# Mutating a minibinder against the YcgL domain protein MS1047

The target is the YcgL domain-containing protein MS1047 from Mannheimia succiniciproducens.

Target sequence: MLCAIYKSKKKEGMYLYVAKRDYFDEVPETLKMAFGTPNFVMLFNLLGEKKLVRAENQEVLKHIQEQGFYLQMPPKQESLFEQFKAEQKAKQTKNKTALKVR

Starting minibinder sequence: NPPLSKKEFFESPEGGRRAFFRTKRELERRGLSRKAMKRILLQISELFPPKAQAVFLALYKKWAQ

Predicted complex (target, then binder):
């Protein structure tokens, strides 16, 4: 499974992965505005032997399949985002467990 | 209403509010799962400066409960 990887000139360290070259129809408009002009980097085989540096191949594949894209945030922003996600996940897990018991 | 400039969009509470509802409607129209919508909306919130982000997150939290 090939994906097309784009780099943001406007936001350093931000990368956008889509299912095929020049296909951004499934990327939310607000995200496109923030990302700016997409600069093509490469095609990447998500099922190949090579691994992405700062992302998991299977996670990227899953997100492209589920939502049509994968957005990789800069390392510093990824840390803050993951901290916020972990807090929300902890709250959601609590609620999810309670809902299942109900 | 006149369109917000890109700068006004990302720096203002109004930009945050518009981005939230516009994106939410777009994702709903596509039939994405609630899990995917939560992931995408939360990730988009990280793209805003503090004033717009605060409004976006407040709306997100009310919706996501």

The site centers on two neighboring target surfaces. The stretch from P28 to A34 meets binder helices 1 to 3, while target H63, E66, Q67, F69, L71 and M73 lie along helix 3. All structures and outcomes here are computed predictions, untested by experiment. Each step mutates the incumbent, the best design so far.

## Step 1: R30Q

R30Q leaves computed binding about level. In helix 2, glutamine keeps a hydrogen bond to the backbone of target E26 but loses arginine's salt bridge to that residue and its bond to the target Q67 backbone. Those two links appear dispensable, though the incumbent keeps R30.

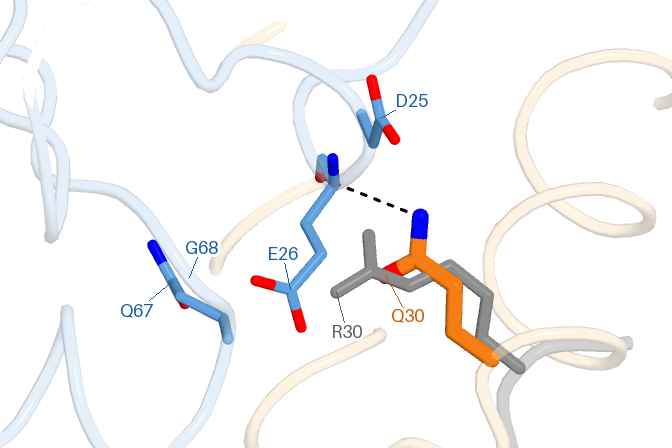
R30Q near target E26 and Q67, with the old side chain gray, the new one orange and target residues blue. Dashes in these pictures mark polar contacts in a single prediction; the text follows the consensus of the predictions, so the two can differ.

## Step 2: I44L

With I44L, computed binding goes up. This helix 3 side chain shifts from target P28 and L31 to T30 and L31, while binder L47 loses touch with L31. Leucine branches farther from the backbone and may fit better in this setting. The mutation is carried forward.

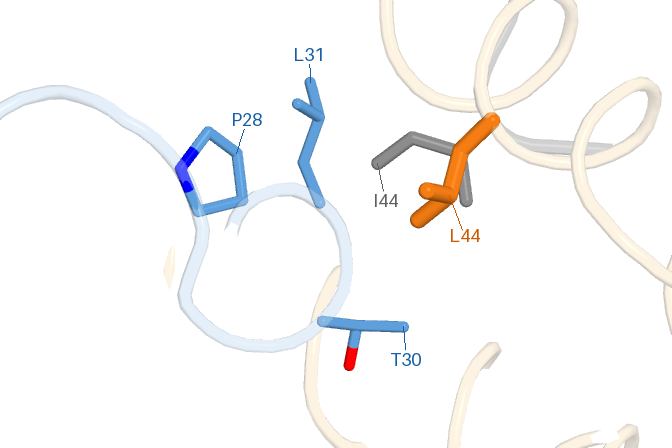
I44L beside target P28, T30 and L31.

## Step 3: F9T

F9T makes little difference to computed binding. The helix 1 ring rests against target T30 and M33, whereas the smaller threonine finds no steady partner. The ring seems inessential, but the incumbent stands.

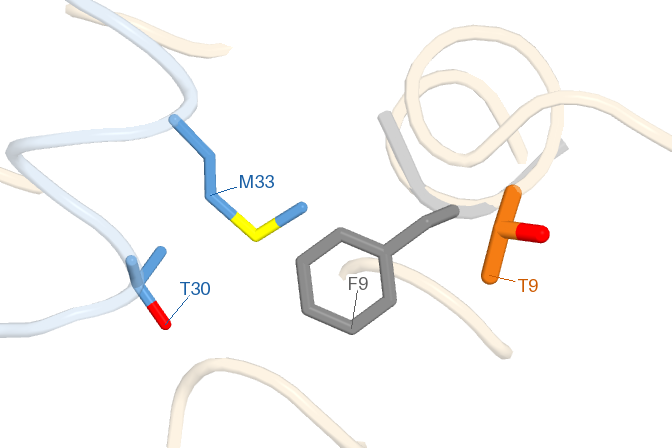
F9T beside target T30 and M33.

## Step 4: N1G+E46F+A58S

N1G+E46F+A58S nudges computed binding slightly up. In helix 3, E46 only grazes target M73, but F46 nestles against target L80, F81 and F84. Binder L42 also gains target F81, F84 and K85. Covering this largely hydrophobic helix face plausibly helps, although the step does not separate E46F from the mutations at 1 and 58, which make no steady contact. All three are kept.

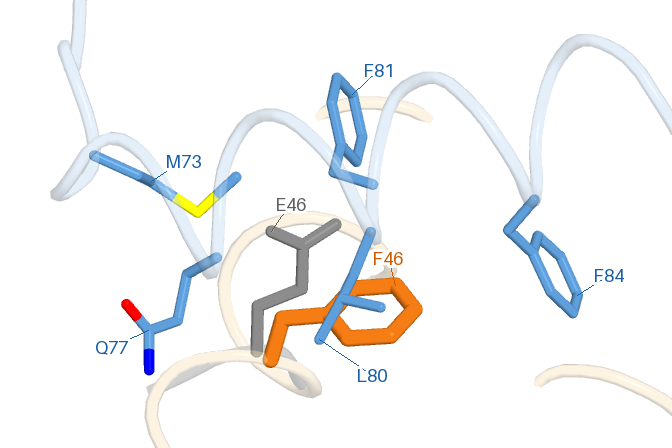
E46F near target L80, F81 and F84, with the old binder laid onto the new pose.

## Step 5: G1N+F46S+L47F

After G1N+F46S+L47F, computed binding goes down. Serine 46 retains only target F81. At binder position 47, phenylalanine keeps target M14 and A34, trades M73 for L71, and leans on K11 without leucine's backbone hydrogen bond. Position 1 still has no steady contact. Lost hydrophobic coverage may contribute, but no single mutation can be blamed, and none is kept.

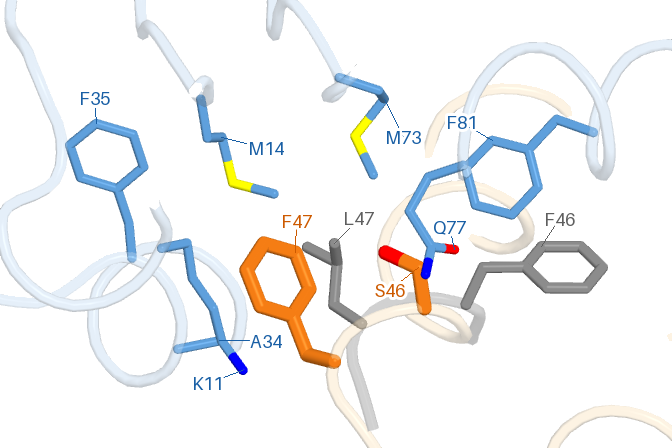
L47F and F46S among target K11, M14, A34 and F81.

## Step 6: L41F+A64L

L41F+A64L sends computed binding down and is discarded. Neither position, in helices 3 and 4 respectively, steadily touches the target before or after. Elsewhere, binder F46 loses target L80 and binder L57 loses target F84, so the added bulk may act indirectly.

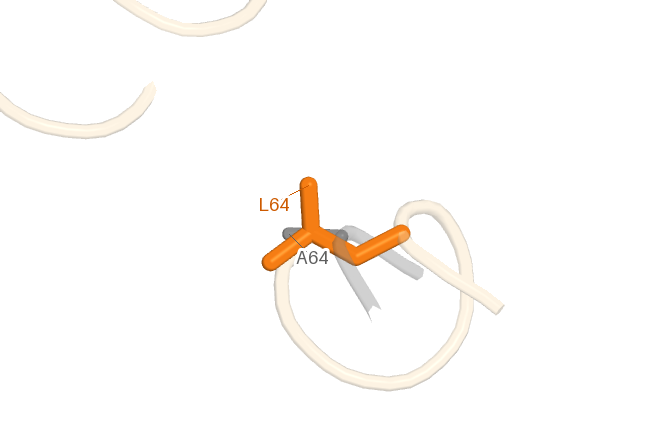
A64L, with no target residue close enough to draw.

## Step 7: R30N+L47E

R30N+L47E drives computed binding far down. The complex can no longer be modelled reliably, so the new contacts are unknown. L47 had lain against target M14, A34 and M73, where burying a charge should be costly. That is a plausible cause, though shortening R30 may also matter. The incumbent remains.

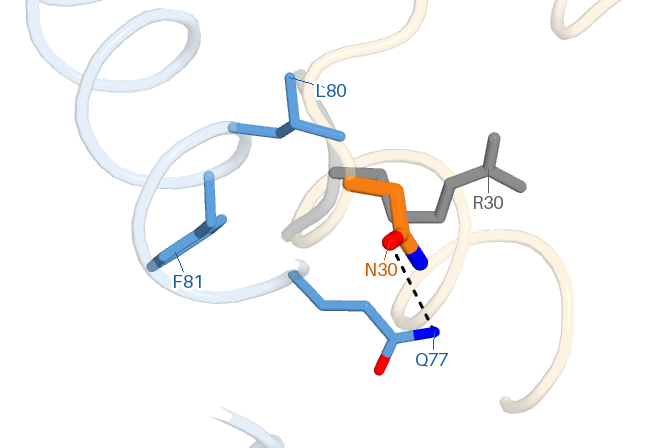
R30N with target Q77, L80 and F81, the old binder laid onto the new pose.

## Step 8: L42I+L57F

With L42I+L57F, computed binding probably goes down. Isoleucine 42 holds target F81 and F84 but lets go of K85. In helix 4, F57 meets target F84 as leucine did, yet binder Y60 and K61 both lose that contact, perhaps crowded by the larger ring. Neither mutation is adopted.

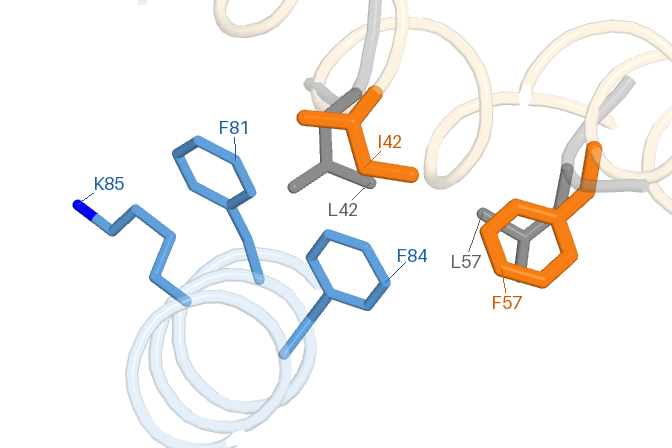
L42I and L57F beside target F81, F84 and K85.

## Step 9: L32I+L41F+F46L

L32I+L41F+F46L holds computed binding roughly steady. Loop residue 32 loosens its contact with target Q67, and position 41 still has no steady partner. Leucine 46 keeps target F81, exchanging L80 and F84 for M73 and a backbone hydrogen bond to Q77. These changes may offset one another, and the incumbent stays.

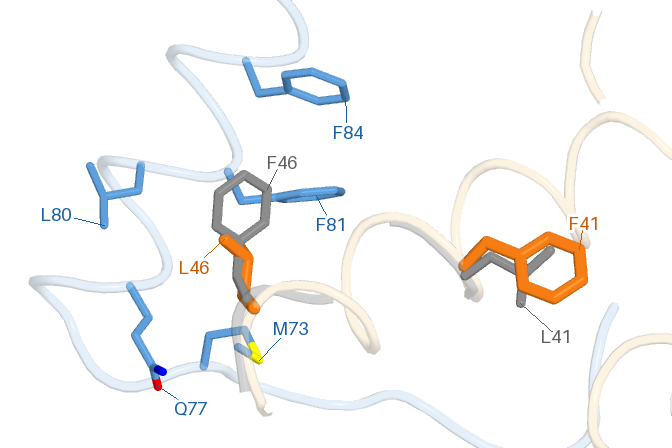
F46L and L41F with target M73, Q77, F81 and F84.

## Step 10: G1P+L4P+L42A

Under G1P+L4P+L42A, computed binding goes down. Leucine 42 reaches target F81, F84 and K85, but alanine merely brushes the two rings. Positions 1 and 4 lack steady contacts either way. The shortened side chain is the most visible suspect, though the prolines could alter the binder's first loop. The set is dropped.

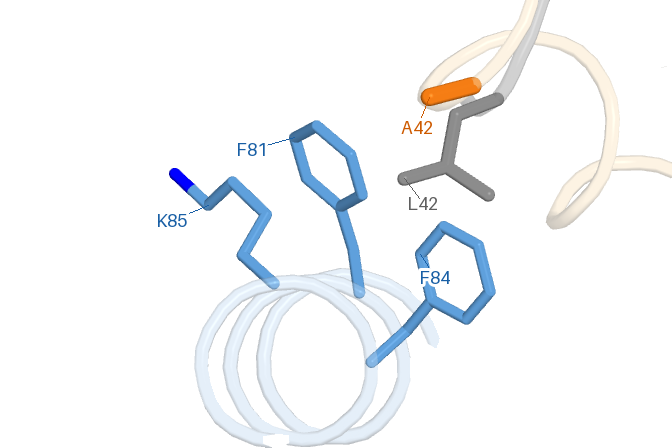
L42A opposite target F81, F84 and K85.

## Step 11: R39E+L42H+L47I

R39E+L42H+L47I takes computed binding down. Reversing the charge at 39 preserves a hydrogen bond to target Q67 but removes the E66 salt bridge and the H63 contact. Histidine 42 disengages from the target, and isoleucine 47 keeps target A34 and M73 while losing M14 and K11. Any of these helix 3 losses could matter, and the incumbent is retained.

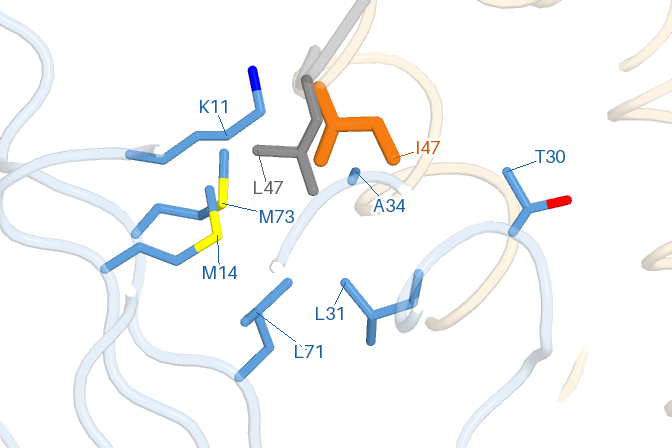
L47I among target K11, M14, A34 and M73.

## Step 12: K38E+P49A

K38E+P49A moves computed binding up. Neither position has a steady target contact before or after, so the contacts do not explain the gain. Altered charge on helix 3 or a more flexible loop after it might contribute. Both mutations join the incumbent.

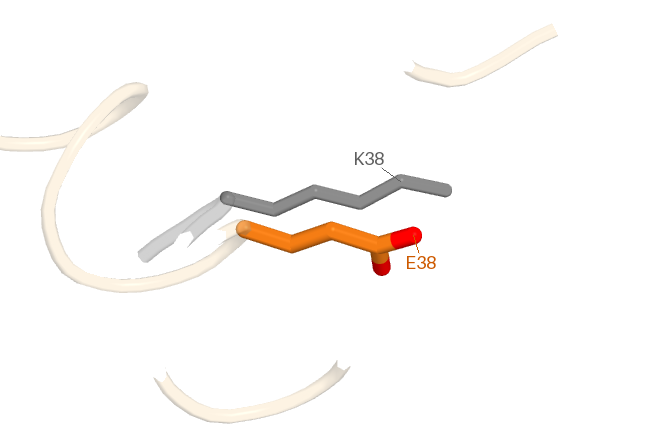
K38E, with no target residue close enough to draw.

## Step 13: E26Y+R39Q

With E26Y+R39Q, computed binding goes sharply down. Binder Y26 stays against target P28, but hydrogen bonds to the backbone of target D25 and E26 instead of E29. Glutamine 39 engages target H63 and F81, giving up the E66 salt bridge and Q67 hydrogen bond. As in step 11, losing that bridge may hurt, but its effect is not isolated. The pair is set aside.

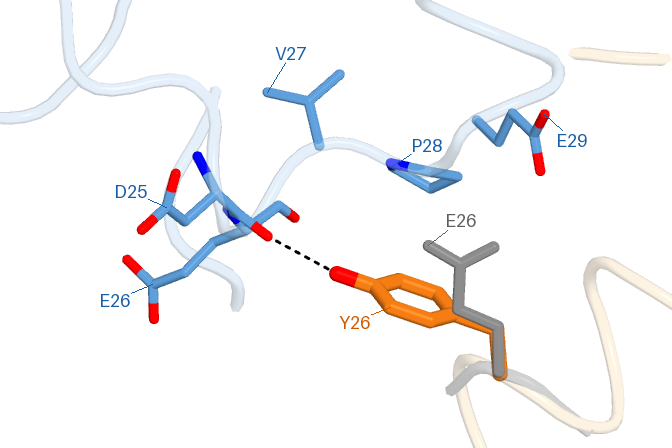
E26Y along target D25 to E29.

## Step 14: L44I

The reversion L44I leaves computed binding much the same, so leucine stays. Isoleucine touches target P28 and T30 in place of L31. Leucine's advantage in step 2 therefore seems to depend on the rest of the binder.

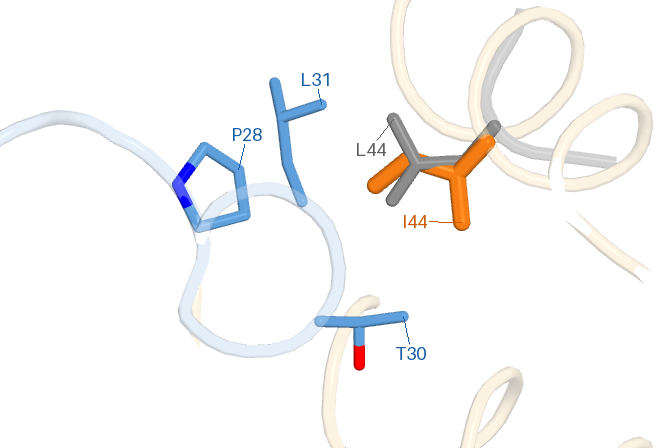
L44I beside target P28, T30 and L31.

## Step 15: K6P+S12D+T23A

K6P+S12D+T23A brings computed binding far down and is rejected. Lysine 6 lies against target M33 and hydrogen bonds to its backbone; proline does neither and may reshape helix 1. Position 12 makes no steady contact. Alanine 23 cannot supply threonine's hydrogen bond to target T30, but that bond also vanishes without penalty in steps 1 and 14, so its loss alone is an unlikely explanation.

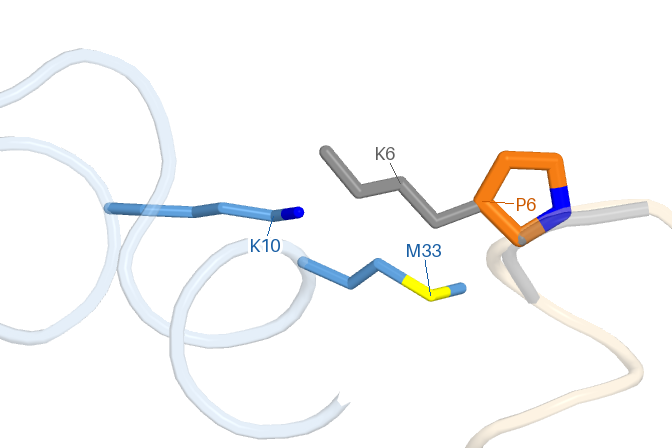
K6P near target K10 and M33.

## Step 16: F46S+L47F

F46S+L47F has no clear effect on computed binding, and the incumbent holds. Serine 46 gives up target L80 and F84, touching Q77 and F81. Phenylalanine 47 adds target K11, L31 and L71 to M14 and A34, which may compensate. The same pair appears in step 5, so the decline there may reflect G1N or the different background.

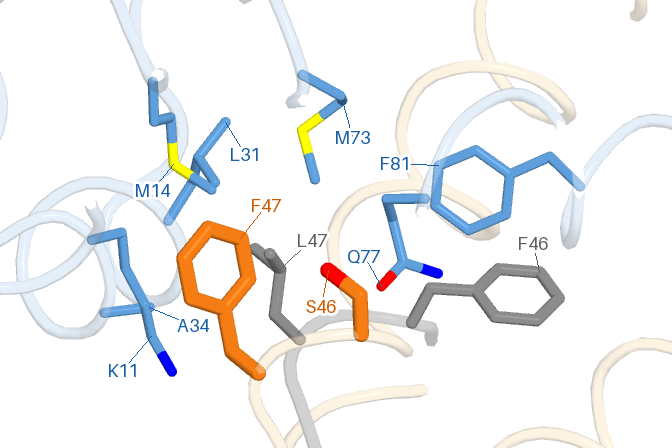
L47F and F46S among target M14, L31, A34, Q77 and F81.

## Step 17: K61E

After K61E, computed binding is essentially unchanged. In helix 4, lysine lies against target F84 and Q88, close to the like charge of target K91. Glutamate removes that repulsion and hydrogen bonds to Q88, but both it and binder F46 lose target F84. The trade appears even, and K61 remains.

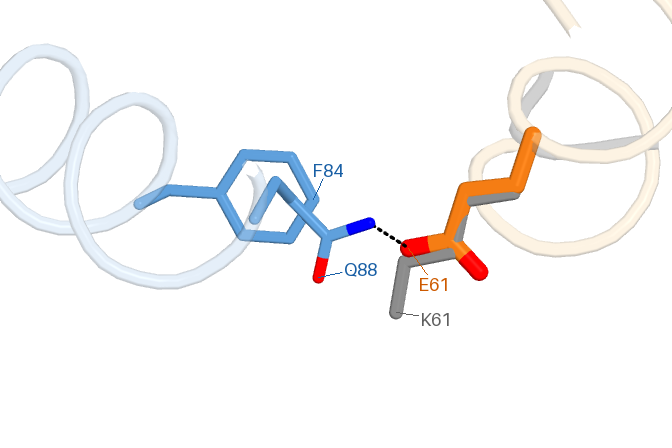
K61E beside target F84 and Q88.

## The resulting design: N1G+K38E+I44L+E46F+P49A+A58S

The best design is the incumbent from step 12. Its computed binding is far above that of the start, and its interface is predicted with confidence.

Final sequence: GPPLSKKEFFESPEGGRRAFFRTKRELERRGLSRKAMERILLQLSFLFAPKAQAVFLSLYKKWAQ

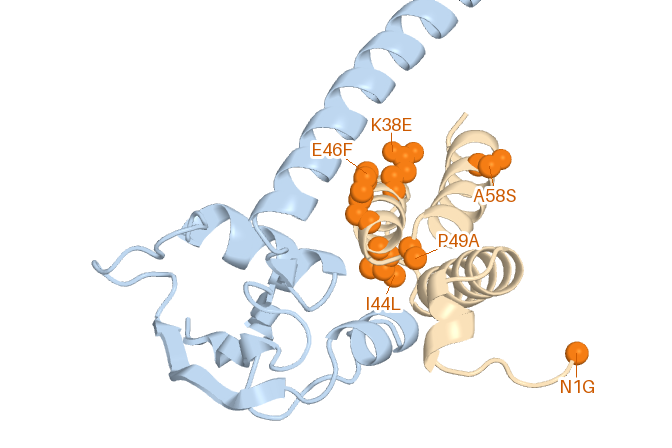
The final complex, with the target pale blue, the binder pale orange and side chains that differ from the start as orange spheres.

## What this target wants

The predictions favor a helix 3 that spans two hydrophobic patches. Leucine or isoleucine at 44 and leucine at 47 cover the region around target M14, L31 and A34, with phenylalanine at 47 tolerated in one combination. Binder L42 and F46, supported by L57, cover target L80, F81 and F84. Position 46 accepts smaller residues in some combinations, whereas every variant replacing L42 fares worse or probably worse.

Around this core, the favored design has R39 paired with target E66 and Q67, binder E26 bonded to the target E29 backbone, and binder K6 against target M33. Binder F10, I40, Q43 and F48 also line the interface but are never varied. Positions 9, 30 and 61 each tolerate the single substitution tried.

The predictions argue against a charge at 47, a small or polar residue at 42, loss of arginine at 39 and proline at 6. Each caution is an inference from mutations made in combination.